Designing a minibinder against an E3 ubiquitin-protein ligase

The target is an E3 ubiquitin-protein ligase with the sequence: MANDSCCICLDDFSSTLHDVKELKCKHKFHVHCIEQALKQKSFCPMCNTPVGAPCGNQPIGGRMTWSMNNRIHLPGYDNFGAIVIRYSFSGGTQQHNHPHPGQRYSGTTRIAYLPDSHEGQEVLALLTRAFDARLIFTVGRSITSGRDNQITWNDIHHKTRTHGGAHGYGYPDPEYLKRVKEDLRAKGIY

The starting binder has the sequence: RKMTKREQKYYNLLKEFMKEQGYPAFSDEIFFKFMDHVYENGDGDISEAQFAKLFLKLYKKATA

Folding the sequences together gives this model.
Amino acid sequence: MANDSCCICLDDFSSTLHDVKELKCKHKFHVHCIEQALKQKSFCPMCNTPVGAPCGNQPIGGRMTWSMNNRIHLPGYDNFGAIVIRYSFSGGTQQHNHPHPGQRYSGTTRIAYLPDSHEGQEVLALLTRAFDARLIFTVGRSITSGRDNQITWNDIHHKTRTHGGAHGYGYPDPEYLKRVKEDLRAKGIY
Amino acid sequence: RKMTKREQKYYNLLKEFMKEQGYPAFSDEIFFKFMDHVYENGDGDISEAQFAKLFLKLYKKATA
């Protein structure tokens, strides 16, 4: 929905010398007004649509690789092989956007599984974009071990086992691909 | 339903977090609904901060 005035400063667009910016959601603002608002919250002030590229605080220098293994069959996807994703990080030093700037964290390696189906390939592409946007991992105190200064999953869920069902962090889990796409969408990856 | 030792630890963490956020005490039913969500959604090696934020999100939905 188009607007004829800036909802932030209440001045109309036709009566001012200030430049006007239109967001992807089609709402318009004076440039200065929206730039200040986006520094506070990266959402459109009129409709709450996210603005700008997503970016997280995952440690820099990680690697994401994947391979297909047609001999792995995930329960619930018996007619498909598996996509095997590997994430790896060296140790490093926490930055200002981490809980304890200047303190060290140890490196880690994590493995995850997707079915090599059309939807699984779709999720792989979304996870690749999320990794590049530094959204897959963060640094914090592990809920599992209680140890501080650990690389942990962000709130984008992964299946780290091939079997054992949902409670075993594996398959079958018929709603998992839907849920992980919702996680990714909440981070601006869709 | 009886809490495991790990669930009691998580319960206590969330109790303190919600108190700090200014919310009333939550029921055991809401807690177990949340834990079932956690069990269904992959490994539990997320940060305590994100665990608490996820709970608050689900709490708000359950009490809206």
């Amino acid at each position: 929905m188009a607007n004829d005035s800036c909802c932030i400063c209440l001045d109309d667009f036709s009566s001012t010398l200030h430049d006007v910016k239109e967001l992807k959601c089609k709402h318009k603002f004076h440039v200065h007004c929206i730039e200040q608002a986006l520094k506070q919250k990266s959402f459109c002030p009129m409709c709450n649509t996210p603005v700008g590229a997503p970016c997280g605080n995952q440690p820099i220098g990680g690697r994401m690789t994947w391979s297909m293994n047609n001999r792995i069959h995930l329960p619930g996807y018996d007619n498909f092989g598996a996509i095997v994703i590997r994430y790896s990080f060296s140790g490093g030093t926490q930055q200002h956007n981490h809980p304890h700037p200047g303190q060290r964290y140890s490196g880690t390696t994590r493995i995850a599984y997707l079915p090599d189906s059309h939807e699984g390939q779709e999720v792989l592409a979304l996870l690749t974009r999320a990794f590049d946007a530094r959204l897959i991992f963060t640094v914090g105190r592990s809920i599992t071990s209680g140890r501080d200064n650990q690389i942990t999953w962000n709130d984008i869920h992964h299946k780290t086992r091939t079997h054992g069902g949902a409670h075993g962090y594996g398959y079958p889990d018929p709603e998992y691909l839907k849920r992980v796409k919702e996680d990714l969408r909440a981070k601006g990856i869709y | 339903r009886k809490m495991t030792k790990r669930e009691q630890k998580y319960y206590n963490l969330l109790k303190e977090f919600m108190k700090e956020q200014g919310y009333p005490a939550f029921s055991d039913e809401i807690f177990f609904k949340f834990m079932d969500h956690v069990y269904e959604n992959g490994d539990g090696d997320i940060s305590e901060a994100q665990f608490a934020k996820l709970f608050l999100k689900l709490y708000k939905k359950a009490t809206a």

Every structure and every change in binding described here is a computed prediction, not a measurement.

Step 1 makes two mutations in the binder, Gly44Val in a loop and Glu48Ser in helix 3. The starting design has no reliable placement on the target, so neither old residue has contacts we can assign. With both mutations in place, predicted binding falls. The variant cannot be placed either, leaving the loss unexplained, and the starting design remains the incumbent, our best design so far.

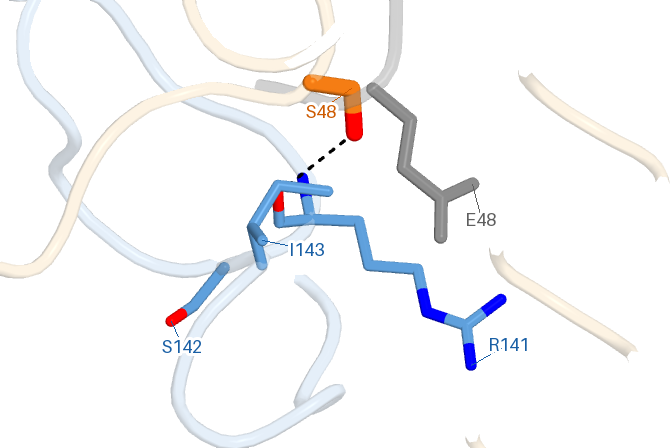
Glu48Ser is shown with the old side chain in gray, the new one in orange, and target Arg141, Ser142 and Ile143 in blue. Only one of the repeated predictions is pictured each time, with dashes for its possible hydrogen bonds; the text counts only contacts that most of the models share.

Step 2 pairs Tyr10Gly in helix 1 with Ser47Asp in the loop, again with no known contacts to start from. With this pair, the binder likely ranks below the incumbent in predicted binding. Its position stays uncertain. Glycine tends to destabilize helices, which may contribute, but either mutation could be responsible.

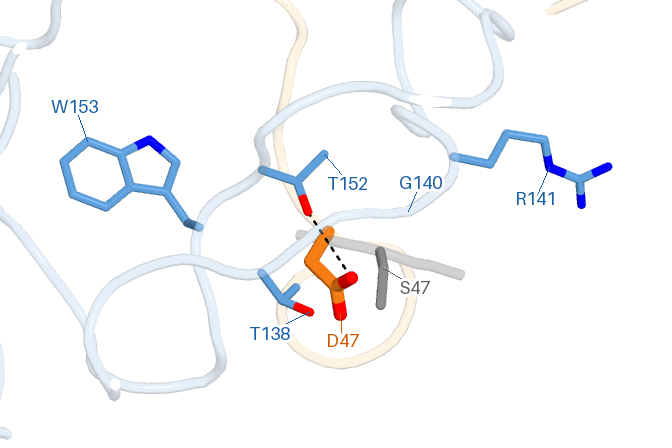
Ser47Asp is shown with target Thr138, Gly140, Arg141, Thr152 and Trp153.

Step 3 tries Asp36Ile in helix 2 and Glu48Lys in helix 3, replacing acidic residues whose partners are unknown. I'd call the pair a predicted loser for binding the target. No trustworthy arrangement of the complex emerges to tell us why, and both mutations are dropped.

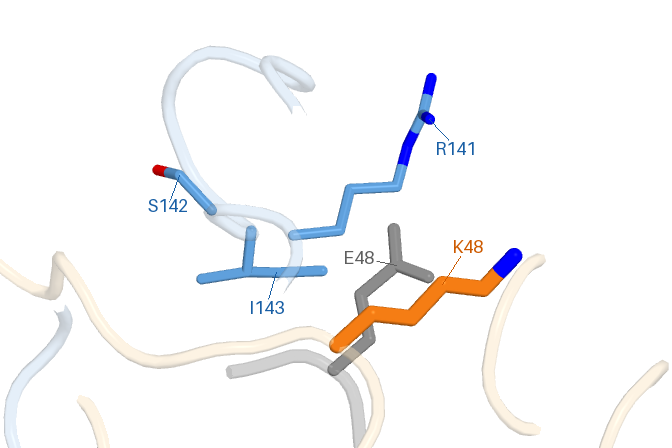
Glu48Lys is shown beside target Arg141, Ser142 and Ile143.

Step 4 makes Gly44Glu alone, adding an acidic side chain at a loop position with no assigned contacts. The modelled interaction between the target and this variant is essentially unaffected in strength. The binder does now take a definite position: Glu44 forms a salt bridge with target Arg161, rests against target Tyr169, and hydrogen-bonds through its backbone to target Thr144. Plausible contacts need not mean a gain, and the incumbent stays.

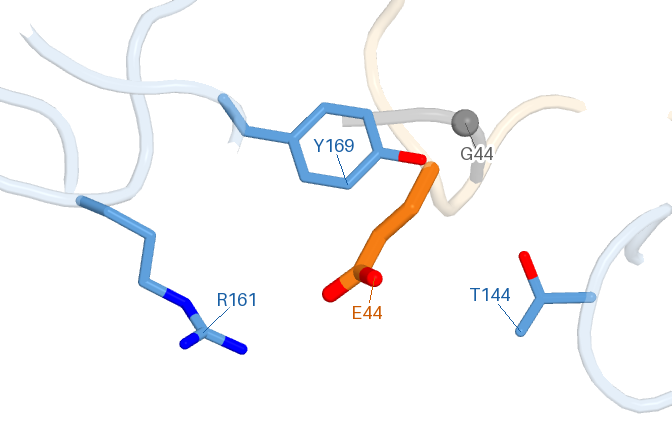
Gly44Glu is shown with target Thr144, Arg161 and Tyr169.

Step 5 is Ile46Val, which trims one carbon from a loop residue whose contacts are still undefined. With Ile46Val in place, predicted binding stays about level. The variant has no dependable placement to interpret, and it is set aside.

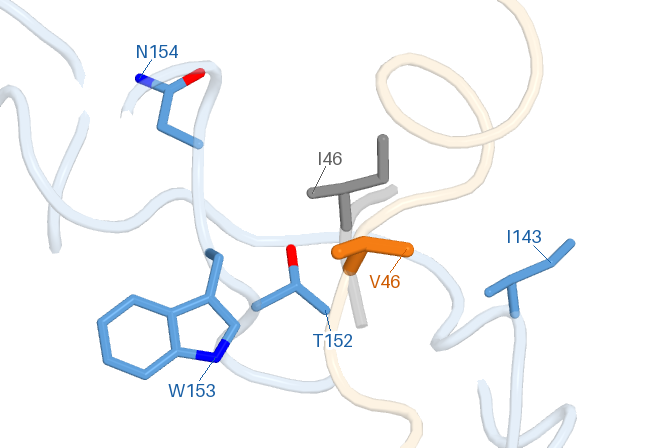
Ile46Val is shown among target Ile143, Thr152, Trp153 and Asn154.

Step 6 combines Tyr39Asn in helix 2 with Asp43Asn in the loop, and neither old residue has an established partner. With these mutations, the binder likely ranks above the incumbent in predicted binding, and it becomes the new incumbent.

The complex is now well defined. Binder Asn43 lies against target Trp153 and His157 and hydrogen-bonds to the backbone of target Asn154, Ile156 and His158, while binder Asn39 only grazes target Ala166 and His167. An amide can both donate and accept hydrogen bonds, whereas a carboxylate only accepts, so asparagine may better suit this stretch of target backbone. That points toward position 43, although the step does not separate the mutations.

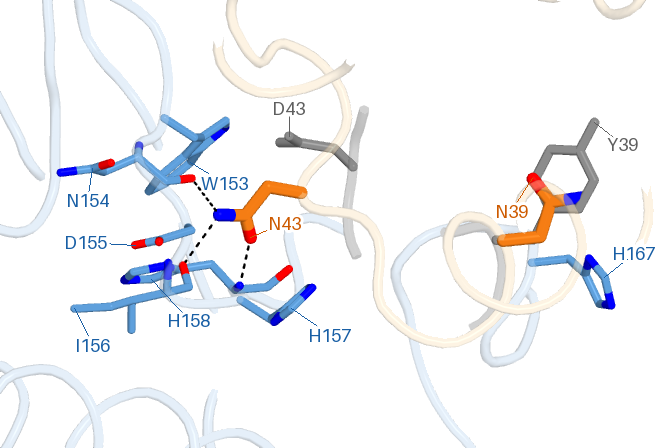
Asp43Asn and Tyr39Asn are shown with the target segment from Trp153 to His158 and with target His167.

Step 7 makes Asp45Ser in the loop. Binder Asp45 forms a salt bridge with target Arg110, hydrogen-bonds to target Ser142 and Thr144, and pairs backbone to backbone with target Trp153. I'd call Asp45Ser a heavy loser for predicted binding. The binder no longer settles into a reliable position. Serine is shorter and uncharged, so it probably cannot hold this polar network together, and Asp45 stays.

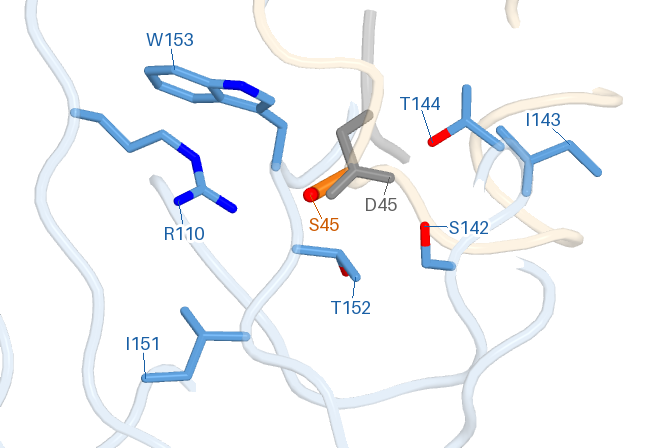
Asp45Ser is shown with target Arg110, Ser142, Thr144 and Trp153.

Step 8 puts Lys9Trp into helix 1, where the lysine only brushes target Ile143 and Thr144. The computed interaction between the target and the Lys9Trp variant is more or less unaffected. The tryptophan does lean on target Ile143, but extra nonpolar contact here apparently buys little, and the lysine is retained.

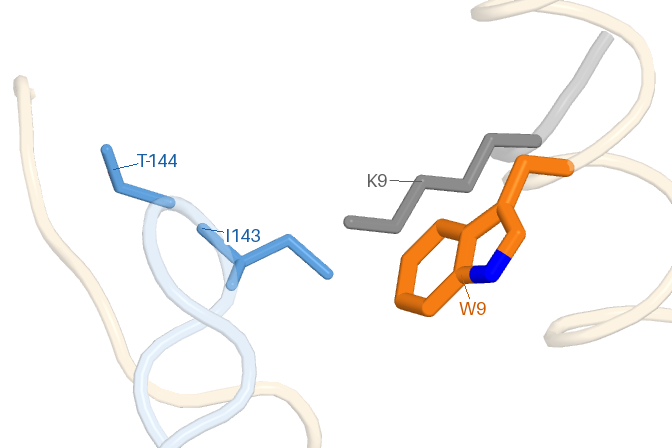
Lys9Trp is shown next to target Ile143 and Thr144.

Step 9 combines the reversion Asn39Tyr with Glu48Arg. Binder Asn39 has only glancing contact with target Ala166 and His167, while binder Glu48 lies against target Arg141 and Ile143 and shares a backbone hydrogen bond with that arginine. With both mutations in place, predicted binding falls, and the incumbent stands. The placement becomes uncertain again. An arginine beside target Arg141 may be repelled, though we cannot exclude an effect from position 39.

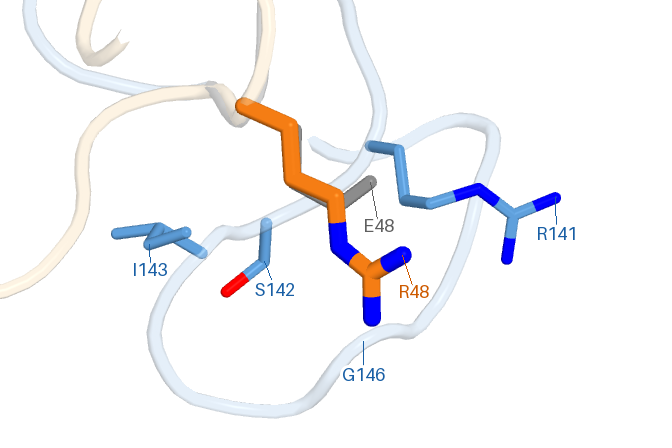
Glu48Arg is shown with target Arg141, Ser142, Ile143 and Gly146.

Step 10 brings Gly44Glu and Ile46Val together. Binder Gly44 skims target Ile143, Thr144 and Tyr169, and binder Ile46 sits against target Trp153 while pairing its backbone with that of target Ile143. With the two mutations, the binder likely ranks far above the incumbent in predicted binding, and both are carried forward.

Binder Glu44 makes a salt bridge with target Arg161, hydrogen-bonds to target Thr160, contacts target Tyr169 and bonds through its backbone to target Thr144. Binder Val46 keeps the backbone pairing but loses the tryptophan contact in this model. The new charge pair is an attractive explanation, yet each mutation was neutral alone in the starting design. They may need each other, or they may pay off only once the mutations of step 6 have seated the loop.

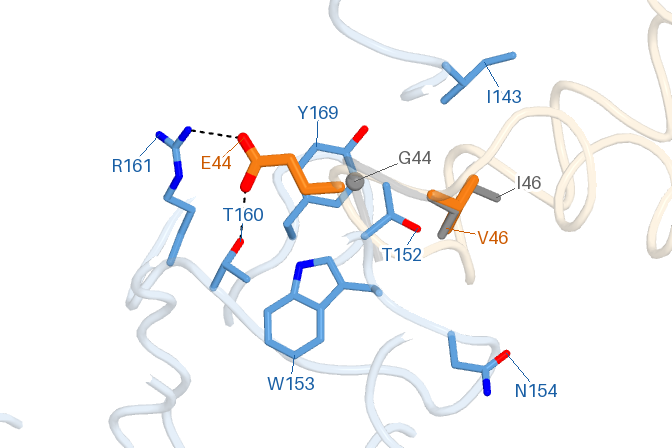
Ile46Val and Gly44Glu are shown with target Ile143, Trp153, Thr160, Arg161 and Tyr169.

Step 11 makes Asn39Tyr and Glu40Lys in helix 2. Binder Asn39 now rests on target His167, and binder Glu40 makes marginal contact with target His157, Ala166, His167, Asp173 and Arg179. I'd call this pair a predicted winner for binding the target, and it joins the incumbent.

Binder Tyr39 keeps the contact with target His167, and the backbone of binder Lys40 hydrogen-bonds to target Arg179. Meanwhile binder Asn41 loses its hold on that arginine, and binder Glu44 loses its backbone bond to target Thr144. This exchange does not clearly explain the gain. It does show that Asn39 is dispensable in this background, which casts more suspicion on Glu48Arg in step 9.

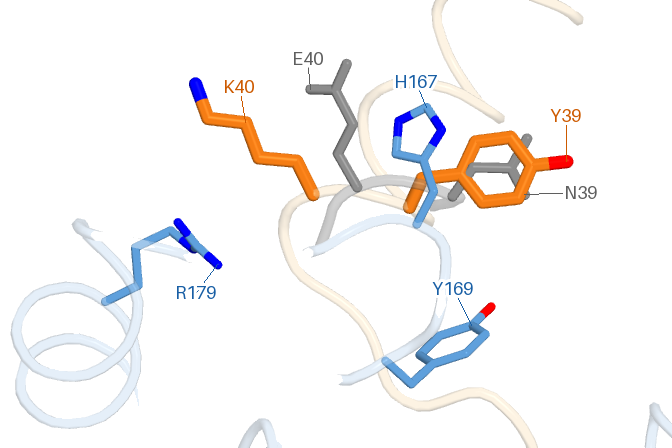
Glu40Lys and Asn39Tyr are shown with target His167, Tyr169 and Arg179.

Step 12 changes adjacent loop residues with Glu44Lys and Asp45Glu. Binder Glu44 engages target Arg161 and Tyr169, and binder Asp45 engages target Arg110, Ser142, Thr144 and Trp153. The predicted interaction between the target and this variant suffers badly, so neither mutation is kept. Binder Lys44 still meets the tyrosine but puts a positive charge near target Arg161. Binder Glu45 retains the salt bridge with target Arg110 but loses target Thr144. Charge repulsion and a poorer fit for the longer acid probably both contribute.

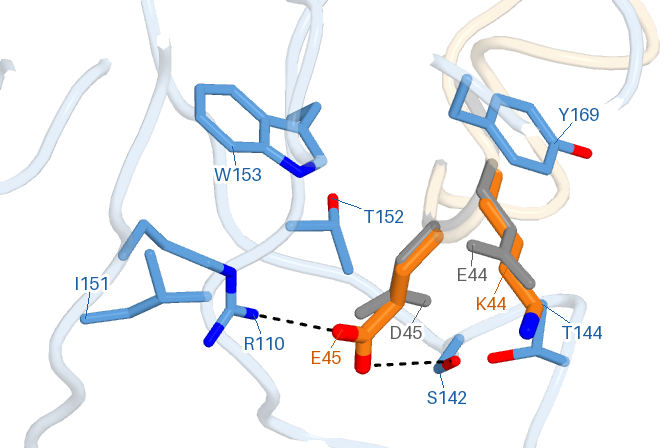
Asp45Glu and Glu44Lys are shown with target Arg110, Ser142, Thr144, Trp153 and Tyr169.

Step 13 makes Leu54Arg in helix 3, where the leucine has no lasting contact with the target. With Leu54Arg in place, predicted binding rises, and the variant takes over as incumbent. The arginine only just reaches target Asp155, while binder Asp45 gains close contact with target Arg110, and binder Gln50 with target Asn154. This mutation earns the credit by itself. A likely reason is attraction to the target's aspartate, which can act at a distance without a settled salt bridge.

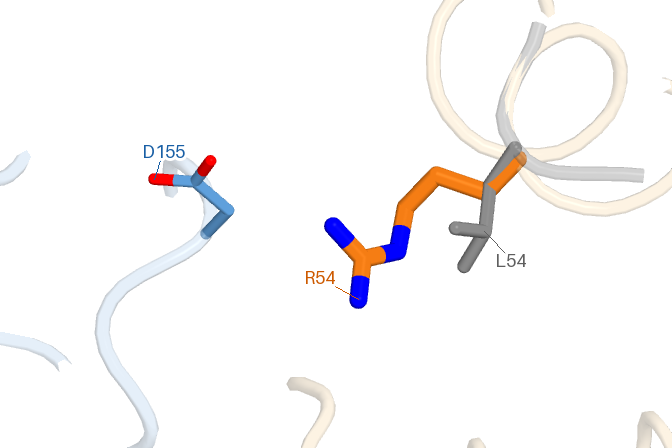
Leu54Arg is shown with target Asp155.

Step 14 pairs Val46Ala in the loop with Phe51Asn in helix 3. In the incumbent, Val46 lies against target Trp153 and pairs its backbone with target Ile143, and Phe51 presses on that same isoleucine. With these mutations, the binder likely ranks far below the incumbent in predicted binding.

Binder Ala46 keeps only the backbone bond, and binder Asn51 makes no persistent contact. Binder Arg6 picks up target His167 and Tyr169, but binder Lys9 and Asp45 lose hydrogen bonds to target Ile143 and Thr144, respectively, and binder Tyr39 leaves target Tyr169. The likely cost is lost hydrophobic packing, though we cannot divide it between the two mutations.

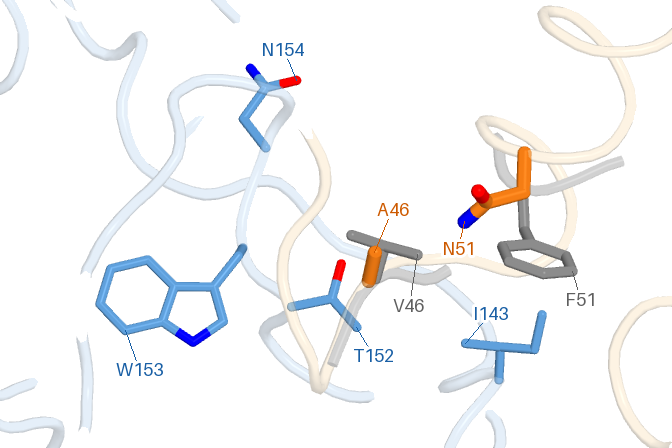
Val46Ala and Phe51Asn are shown with target Ile143, Thr152, Trp153 and Asn154.

Step 15 tries Asp45Glu with Ser47Gln. Binder Asp45 holds its network with target Arg110, Ser142, Thr144 and Trp153, while binder Ser47 sits on target Gly140 and bonds through its backbone to target Thr152. I'd call the pair a predicted loser for binding the target, and the incumbent is unchanged.

Binder Glu45 keeps the salt bridge but again lacks the hydrogen bond to target Thr144. Binder Gln47 gains bonds to target Thr138 and the backbone of target Val139 but gives up target Thr152, and binder Gln50 loosens against target Asn154. Side-chain length seems to matter at position 45, although Asp45Glu has not been tested alone.

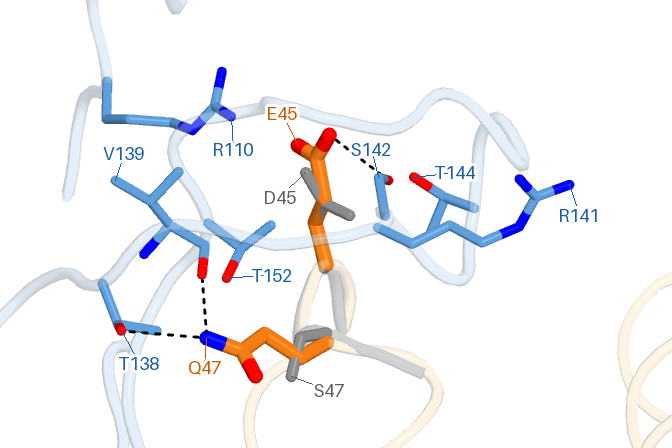
Asp45Glu and Ser47Gln are shown with target Arg110, Thr138, Val139, Ser142, Thr144 and Thr152.

Step 16 combines Leu13Met in helix 1 with Glu44Tyr. Binder Leu13 grazes target Ile143, and binder Glu44 pairs with target Arg161 while resting on target Tyr169. The modelled interaction between the target and this variant suffers greatly, and it is discarded.

Binder Met13 remains peripheral, and binder Tyr44 keeps the tyrosine contact without the salt bridge. Binder Lys9, Tyr39 and Lys40 also lose contacts, and a new salt bridge from binder Arg54 to target Asp155 does not compensate. Together with step 12, this suggests that negative charge matters at position 44.

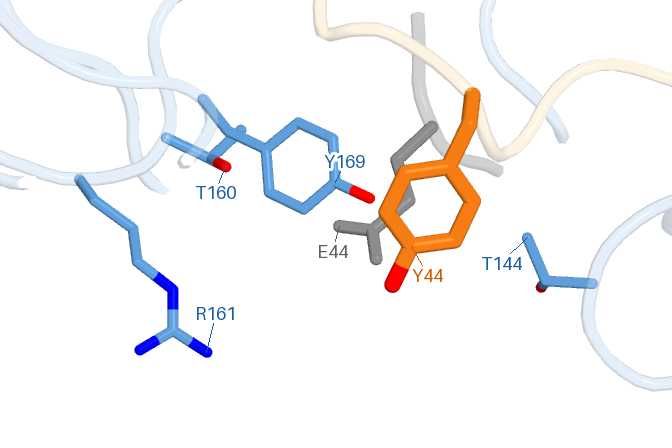
Glu44Tyr is shown with target Thr144, Thr160, Arg161 and Tyr169.

Step 17 makes Gln50Leu in helix 3, where the glutamine lies against target Asn154 and hydrogen-bonds to it. With Gln50Leu in place, predicted binding stays roughly level. Leucine loses the bond but touches both Asn154 and Asp155 of the target, perhaps an even trade, and the incumbent stays.

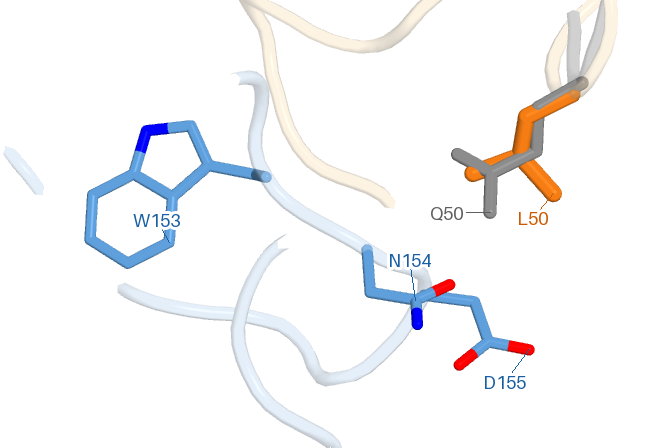
Gln50Leu is shown with target Trp153, Asn154 and Asp155.

The best design overall comes from step 13 and carries Glu40Lys, Asp43Asn, Gly44Glu, Ile46Val and Leu54Arg, with position 39 back at tyrosine. It has a confidently modelled interface and is predicted to bind far better than the start.

Its sequence is: RKMTKREQKYYNLLKEFMKEQGYPAFSDEIFFKFMDHVYKNGNEDVSEAQFAKRFLKLYKKATA

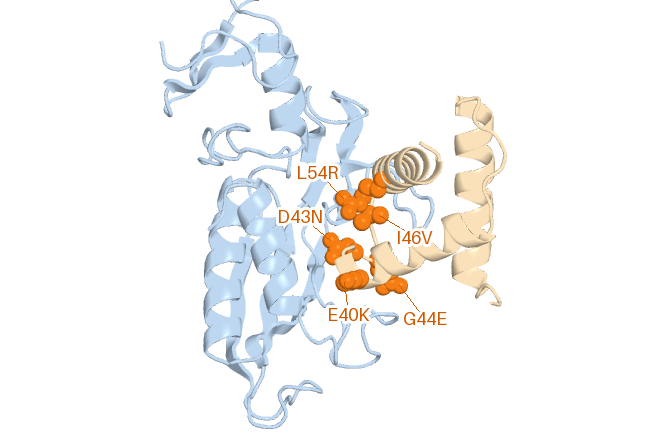
The whole final complex is shown with the target in pale blue, the binder in pale orange, and the side chains that differ from the start as orange spheres.

Against this target, the predictions favor an interface built on the binder loop from position 43 to 47. They favor asparagine at 43 to bond with the target backbone, glutamate at 44 facing target Arg161, and aspartate at 45 to join target Arg110, Ser142 and Thr144. Backbone hydrogen bonds from positions 45 to 48 align this stretch with the target. Nonpolar support comes from binder Val46 on target Trp153 and from binder Tyr10 and Phe51 on target Ile143.

At the edges, the predictions favor arginine at binder position 54, near target Asp155, and the binder pair Tyr39 and Lys40, while tolerating tryptophan at 9 and leucine at 50. They argue most directly against serine at 45. With less certainty, because the mutations came in pairs, they also argue against lengthening the side chains at 45 and 47, replacing the acids at 44 and 48, putting glycine at 10, and stripping hydrophobic bulk from 46 and 51.